User: One residue on this target catches my eye: a phenylalanine in a strand, a large greasy ring with acidic residues close by in the sequence. The target is the FecR protein domain-containing protein from Nevskiaceae, and the binder is a 71-residue minibinder.
Target sequence: MGIRKLIVAASLALPLLAAAAPQSAGMFKRVEGEVKVQRGEQQLPASVGMPLYAADTVLTGRDGAAGITFDDNTLMSLGPSAKFVIDRFQFNSTTHDGAFESTLRKGRLAVVSGKIAKHQQDAMKVRTPSSVLGVRGTEFIVEAE
Starting binder: SLTRPWNPFFDEDVAPDRALVLELEPGLPKPRRRLFKSREALLRYLNGEGEPEYEEYDGDEEPENVTIEYV

Folding the sequences together gives this model.
Amino acid sequence: MGIRKLIVAASLALPLLAAAAPQSAGMFKRVEGEVKVQRGEQQLPASVGMPLYAADTVLTGRDGAAGITFDDNTLMSLGPSAKFVIDRFQFNSTTHDGAFESTLRKGRLAVVSGKIAKHQQDAMKVRTPSSVLGVRGTEFIVEAE
Amino acid sequence: SLTRPWNPFFDEDVAPDRALVLELEPGLPKPRRRLFKSREALLRYLNGEGEPEYEEYDGDEEPENVTIEYV
Repeated sequence: MGIRKLIVAASLALPLLAAAAPQSAGMFKRVEGEVKVQRGEQQLPASVGMPLYAADTVLTGRDGAAGITFDDNTLMSLGPSAKFVIDRFQFNSTTHDGAFESTLRKGRLAVVSGKIAKHQQDAMKVRTPSSVLGVRGTEFIVEAE
Repeated sequence: SLTRPWNPFFDEDVAPDRALVLELEPGLPKPRRRLFKSREALLRYLNGEGEPEYEEYDGDEEPENVTIEYV
């Protein structure tokens, strides 16, 4: 009479990596005309108060414009026919440490810098097809294409 | 079709006397840079209205509000 031992099914010890909730980068403060967000495979209509996250792409139509307030108090305004990517946004509201990287692929972008850029040199960058701009803590407008 | 005039300063409490417009175009050896004398002049430029007052800045000095690395 053979004793059948319990076959230990190879438990895939899946580490329960609790995925950290993504940090919101900011939200729309103004939406005029056609404004959309590409998030992964979804294309979402923008609305005032809608949160934005790292990896989001903001698209404005020919009649579109958007105003965005970021969690570090950076203000951004997108003109018509723009394509803008939030590549990275990290901000510690207690220490003001962070990193803010974005790409303007086309159109016009106005920037009023916030706490990330003012706290740490090289912490905020805006990329265009031809350049990388290091933001120092004032305001400017950049145009791509 | 007709587009709305764009006012990038949606918070009227922030009204600098001058603004730097950086025009970055692929293939140019230097960006075109225009320094407007007022917010009103900048808005006229952005919306194609009238003759804007600006200085074309094509010197070697970087603007004080950004650093630029060309790719």
What surrounds that ring?

Expert: It is F140, in a target strand that also holds I141 and V142, with the acids E139 and E143 in the strand and E145 just past it. A second target strand, S131 to V135, adds the greasy L133. In the starting pose, binder V66 rests against both L133 and F140, while the backbones of T67 and E69 pair with G134 and V132. Binder L20 and L22 pair with the F140 strand, and binder W6 lies further off, over S77 to P80, R108 and A110. All of this is computed, not measured: the structures are models, and each effect on binding is a call based on how a structure prediction model scores the interface. The starting design is the current lead until a mutant is predicted to beat it.

User: Take F10L first. F10 sits in a binder loop and lies against K29, G67, L75, M76 and S77 of the target. Does F10L improve binding, or is it a liability?

Expert: Neither; it's predicted to be neutral, so the current lead stays as it is. L10 keeps G67 and L75 and meets R30, but gives up K29, M76 and S77. Leucine is smaller than phenylalanine yet still greasy, which may be why so little changes.

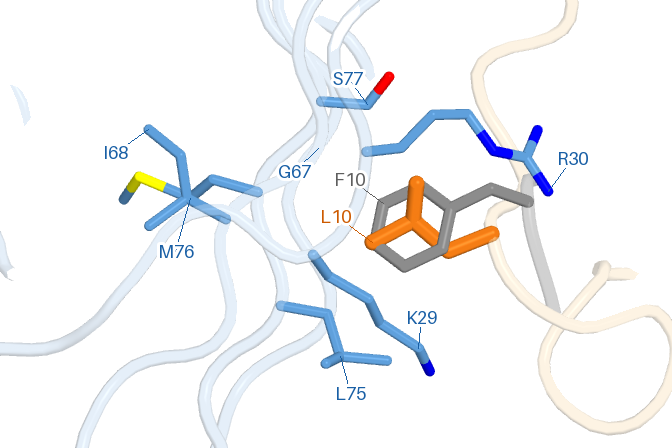
Close-up of F10L, with the old side chain gray, the new one orange, and target residues K29, R30, G67, I68, L75, M76 and S77 blue. These views use one predicted model apiece and draw its polar contacts as dashes; the discussion ignores those that don't recur across predictions.

User: Next, V14L. V14 is also in a binder loop and has no lasting contact with the target. Does V14L impair binding of this binder to the target?

Expert: No; binding is predicted to be left intact, and the substitution isn't carried forward. L14 now reaches target L75, and the backbone of binder P63 gains a hydrogen bond to target R136. The contacts don't explain why these additions bring no gain.

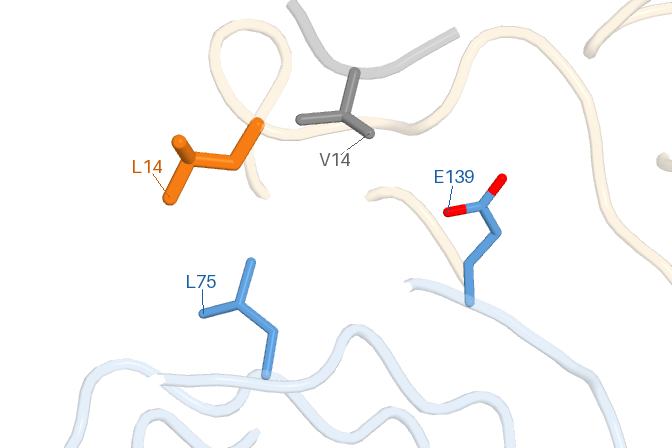
Close-up of V14L, with target residues L75 and E139.

User: Now a mutant with four substitutions: P5V, N7L, F36L and V71L. P5 and N7 are in the binder's first strand; P5 has no steady target contact and N7 only grazes S77. F36, in the third strand, touches nothing on the target. V71, near the chain end, pairs backbone to backbone with S130 and rests against it. What is the expected outcome relative to the current lead?

Expert: Likely improved, so all four are carried forward in a new lead. V5 now lies against L133 and F140, and L7 against F140. L71 keeps its backbone pairing and extends its contact to S131 and V132, while L36 still touches nothing. The whole pose shifts: W6 leaves S77 and L78, L2 pairs with the backbone of E145, and T3 hydrogen-bonds to T128. Greasy side chains around F140 are a plausible reason, but the four came together, so none can be credited alone.

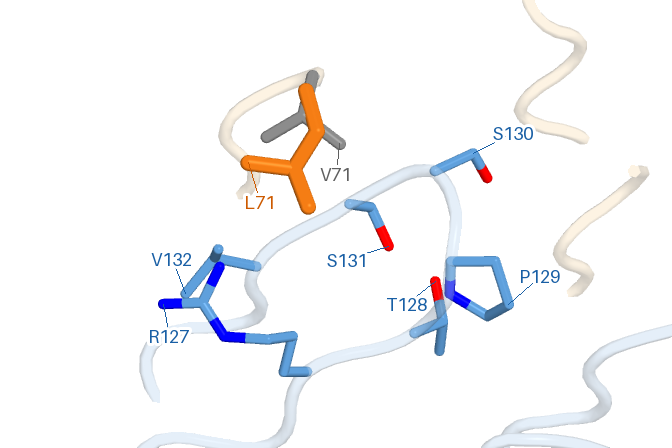
Close-up of V71L, with target residues R127, T128, P129, S130, S131 and V132.

User: From that lead, try R4Q, L7Y and L42I together. R4 pairs with the backbone of E143 and forms salt bridges with E143 and E145. L7 covers F140, and L42, on the binder's helix, touches I141. What does this mutant do to the binder's affinity for the target?

Expert: It lowers it sharply, according to the prediction, and the lead stays put. The model finds no reliable placement for this mutant, so there are no new contacts to interpret. Glutamine carries no charge to answer the two acids, which may contribute, but the three substitutions can't be separated.

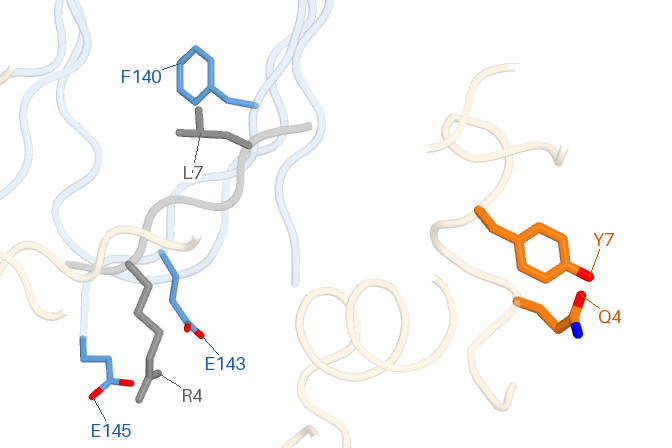
Close-up of R4Q and L7Y, laid onto the earlier design's pose, with target residues F140, E143 and E145.

User: What about S1K? S1, at the very start of the binder, only brushes P129, S130 and E145. What is the expected binding outcome?

Expert: Probably unchanged binding, so S1 stays. K1 rests against P129, and its backbone hydrogen-bonds to S130. Lysine's charge is opposite to that of E145, but no salt bridge appears, which may be why the swap gains nothing.

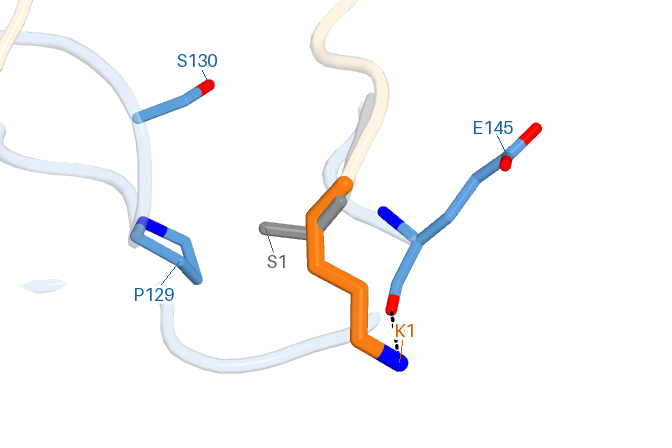
Close-up of S1K, with target residues P129, S130 and E145.

User: Then L71S. L71 pairs with the backbone of S130 and lies against S130, S131 and V132. Does L71S improve binding, or is it a liability?

Expert: Neither; the prediction is neutral, and the lead keeps L71. S71 holds the backbone pairing, and its side chain hydrogen-bonds to the backbone of S131, though it no longer rests against S130 or V132. The new polar contact may make up for the greasy one that is lost.

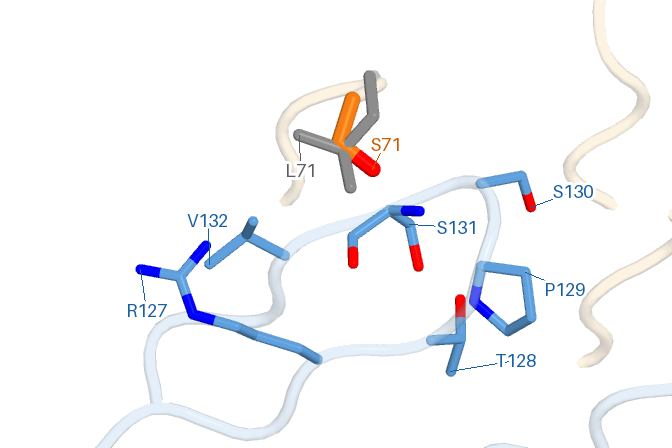
Close-up of L71S, with target residues R127, T128, P129, S130, S131 and V132.

User: Another group: P8R, L46W, N65I and E69Y. In the current lead, P8 leans on E139 and helix residue L46 on I141. N65 pairs with the backbones of R136 and G137 and touches G137, and E69 pairs with the backbone of V132. Does this mutant impair binding?

Expert: Yes, binding is predicted to be impaired, and none of the four is kept. Yet most of the new side chains touch more than the old ones did. W46 spreads over S77, L78, G79, R108, L109, A110 and I141, and its backbone hydrogen-bonds to R108. I65 and Y69 keep their backbone pairings and add contact with F140 and V132 respectively. Only R8 comes away with no steady contact. The contacts don't account for the drop, and the four can't be told apart.

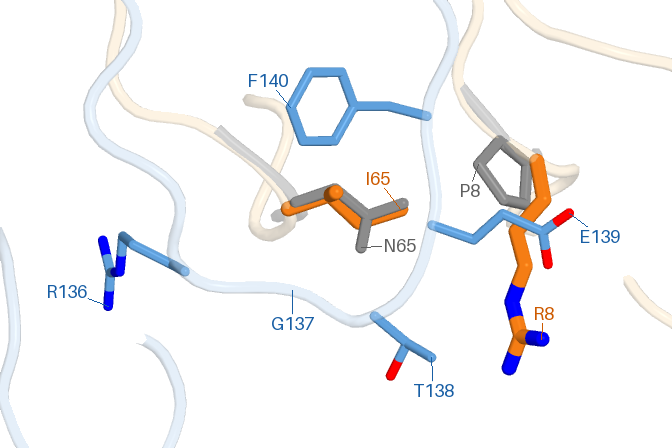
Close-up of P8R and N65I, with target residues R136, G137, T138, E139 and F140.

User: Now V5R alone. V5 rests against L133 and F140. What is the expected outcome relative to the current lead?

Expert: Likely impaired, and by a wide margin; V5 stays. The model reaches no dependable pose, so R5 has no contacts to describe. A long, charged side chain is probably a poor match for two greasy neighbours. As a single substitution, this ties the predicted loss to position 5.

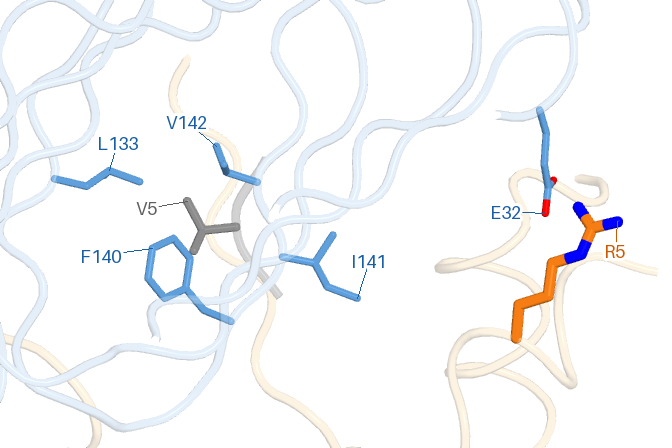
Close-up of V5R, laid onto the earlier design's pose, with target residues E32, L133, F140, I141 and V142.

User: Back to the chain end with L71I. L71 still pairs with S130 and lies against S130, S131 and V132. What does L71I do to the binder's affinity?

Expert: Nothing meaningful; affinity is predicted to hold steady, and L71 remains. I71 keeps the same pairing and the same three neighbours. Isoleucine and leucine are alike in size and greasiness, which fits the result.

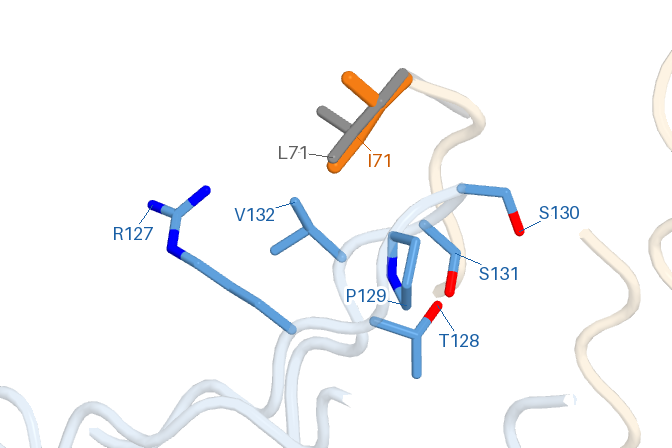
Close-up of L71I, with target residues R127, T128, P129, S130, S131 and V132.

User: Consider W6F. In the current lead, W6 pairs with the backbone of I141 and lies against I141 and E143. What is the expected binding outcome?

Expert: Probably improved binding, so F6 enters the lead. F6 keeps the backbone pairing and the contact with I141 but gives up E143. The smaller, purely greasy ring may simply suit the spot beside I141 better, even with less contact overall.

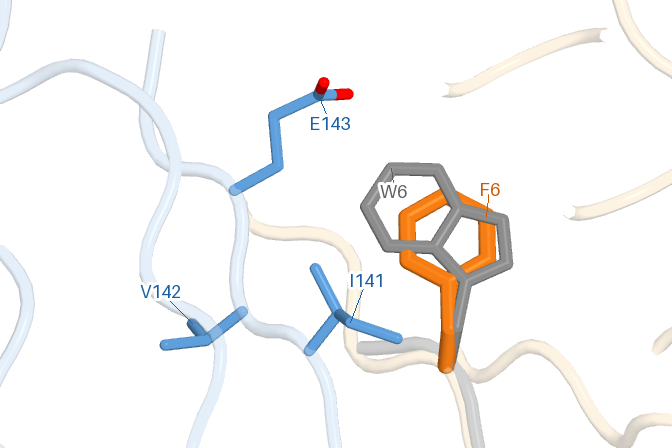
Close-up of W6F, with target residues I141, V142 and E143.

User: On the updated lead, combine S1F, V5S, P8M and N65Y. S1 grazes P129, S130 and E145; V5 rests against L133; P8 touches E139 and I141; N65 pairs with the backbone of R136. Does this mutant improve binding, or is it a liability?

Expert: It's a liability, and a large one by prediction, so the lead is unchanged. Once more the model gives no trustworthy pose. V5S swaps a greasy side chain for a small polar one beside L133, which may hurt, but the blame can't be divided among the four.

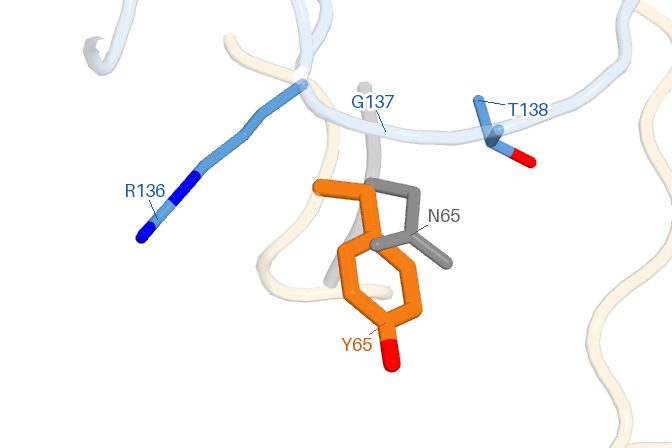
Close-up of N65Y, with target residues R136, G137 and T138.

User: What if F6 gains a hydroxyl, as F6Y? F6 pairs with the backbone of I141 and rests against that residue. Does F6Y impair binding?

Expert: Yes, binding is predicted to be impaired, and F6 stays. Y6 keeps both contacts with I141 and adds a hydrogen bond to E143, while the side chain of T67 gains one to the backbone of G134. So the model shows more polar contact but a worse outcome. Perhaps the hydroxyl costs more than its new bond returns.

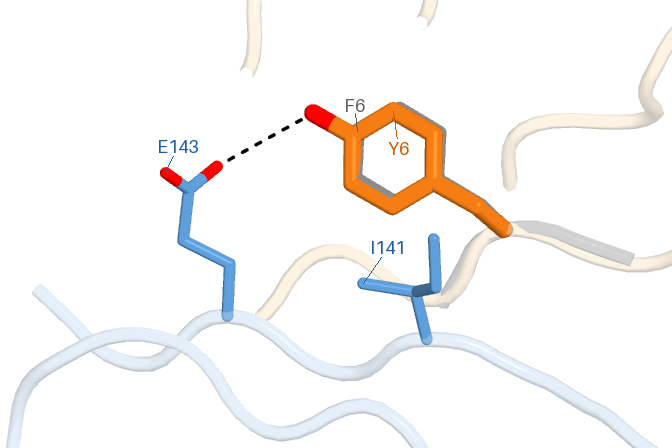
Close-up of F6Y, with target residues I141 and E143.

User: Next come A19I, V66I and T67A. A19, in the second strand, has no steady target contact. In the fourth strand, V66 covers F140 and T67 pairs with the backbone of G134. What is the expected outcome relative to the current lead?

Expert: Likely improved, and all three join the lead. I66 now covers L133 as well as F140, A67 keeps the backbone pairing, and I19 still touches nothing on the target. Elsewhere V5 regains F140, and P26 settles against S130. The larger greasy side chain at 66 is a plausible contributor, though the three aren't tested separately here.

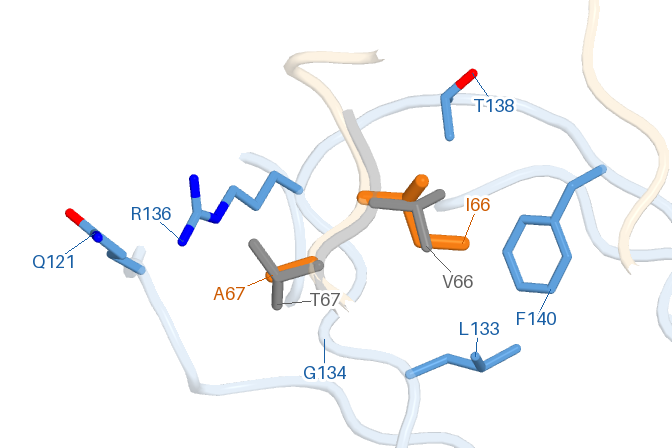
Close-up of V66I and T67A, with target residues Q121, L133, G134, R136, T138 and F140.

User: Another combination: F6S, L46G, I66V and E69N. F6 pairs with I141 and rests against it. L46 touches R108 and hydrogen-bonds to it through its backbone. I66 covers L133 and F140, and E69 pairs with the backbone of V132. What does this mutant do to affinity?

Expert: It lowers it, with a large predicted drop, and the lead stands. S6 keeps only the backbone pairing, G46 has just a backbone hydrogen bond to S77, and V66 and N69 have no steady contact. P26 loses S130 and I68 loses L133. R39 does gain a salt bridge with E139, and L42 reaches I141. Losing so much greasy surface probably outweighs those gains, but the four share the result.

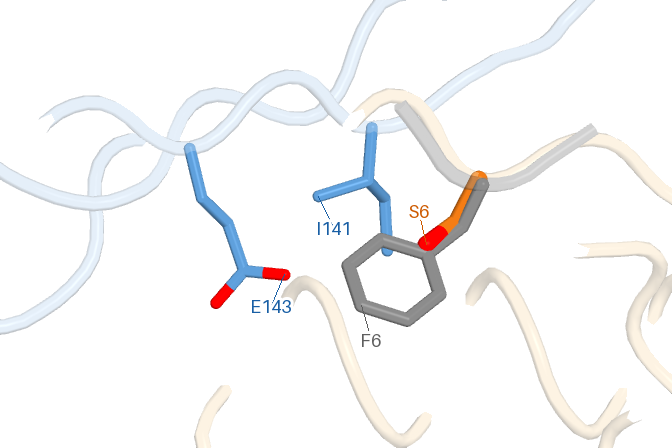
Close-up of F6S, with target residues I141 and E143.

User: Then I66Q by itself. I66 covers L133 and F140. What is the expected binding outcome?

Expert: Probably diminished binding, so I66 is kept. Q66 merely skims R136, and the backbone hydrogen bond from S1 to S130 disappears. A polar side chain likely can't replace a greasy one beside L133 and F140.

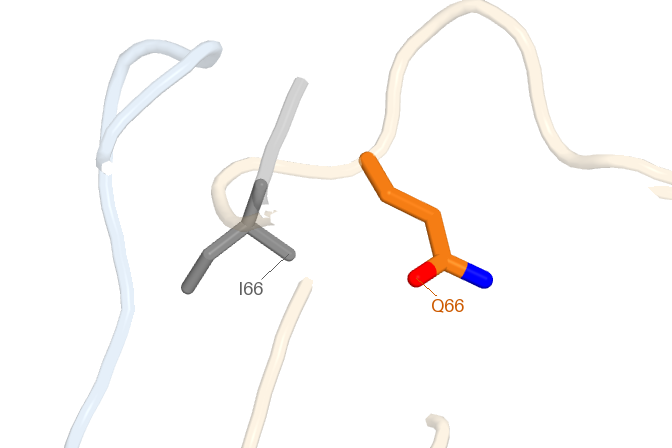
Close-up of I66Q, with the old binder laid onto the new pose and no target residue close enough to be drawn.

User: And K37V? K37 is in the third strand and has no steady contact with the target. Does K37V improve binding, or is it a liability?

Expert: It improves binding, by a large predicted margin, and becomes the new lead. V37 doesn't touch the target either. E69 gains contact with V132, while S1 loses its hydrogen bond to S130, T3 its bond to T128, and V5 its contact with F140. The contacts at the interface don't explain the gain. Trading a charge for a greasy side chain may help within the binder itself, but that is only a guess.

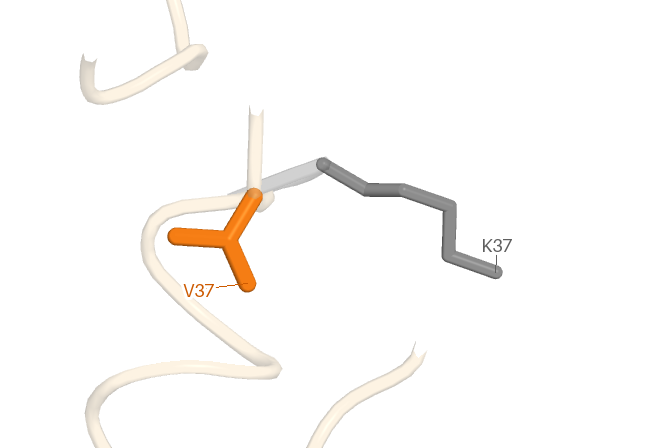
Close-up of K37V, with the old binder laid onto the new pose and no target residue close enough to be drawn.

User: So which design is the best overall?

Expert: The K37V mutant, predicted to bind far better than the starting design. It carries P5V, W6F, N7L, A19I, F36L, K37V, V66I, T67A and V71L.
Final binder: SLTRVFLPFFDEDVAPDRILVLELEPGLPKPRRRLLVSREALLRYLNGEGEPEYEEYDGDEEPENIAIEYL

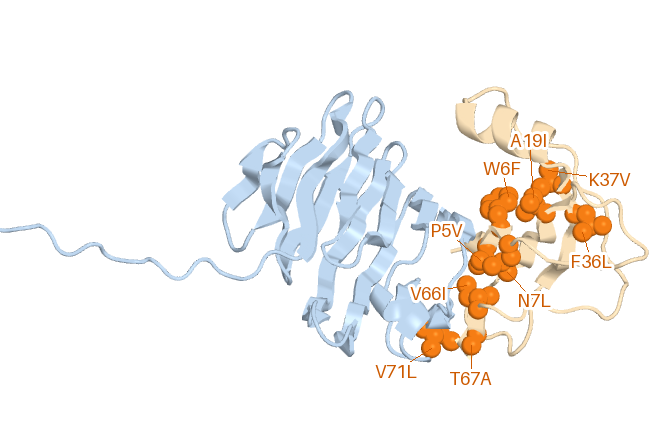
The whole final complex, with the target pale blue, the binder pale orange, and the side chains that differ from the start as orange spheres.

User: What does this target want from a binder, then?

Expert: The predictions favor a greasy core flanked by backbone pairing. In the final model, V5 and I66 meet at L133, I66 and L7 cover F140, and F6 sits by I141. Position 5 wants a compact greasy side chain: arginine alone is predicted to be very damaging, and serine appears in a group that fails badly. Position 66 also wants a greasy one, since glutamine alone is unfavorable; isoleucine looks better than valine, but only from grouped changes. At position 6, phenylalanine is favored over both tryptophan and tyrosine, so neither extra bulk nor an extra hydrogen bond pays there. Leucine at 7 fits the pattern, though it is never tested alone.

Around that core, the backbones of L2, R4 and F6 pair with E145, E143 and I141, and those of N65, A67, E69 and L71 pair with R136, G134, V132 and S130. Keeping arginine at 4 beside the acids seems prudent, but its loss is only seen alongside other changes. The same doubt covers positions 8, 46, 65 and 69, where every replacement comes in a group that does worse.

The edges are more forgiving. Position 71 accepts leucine, isoleucine or serine with little predicted change, and S1K is neutral too. What to avoid, above all, is charge or polarity facing L133 and F140. It is also unwise to judge a substitution by how much it touches: F6Y gains contacts and is predicted to lose affinity, while K37V touches nothing on the target and brings a large predicted gain.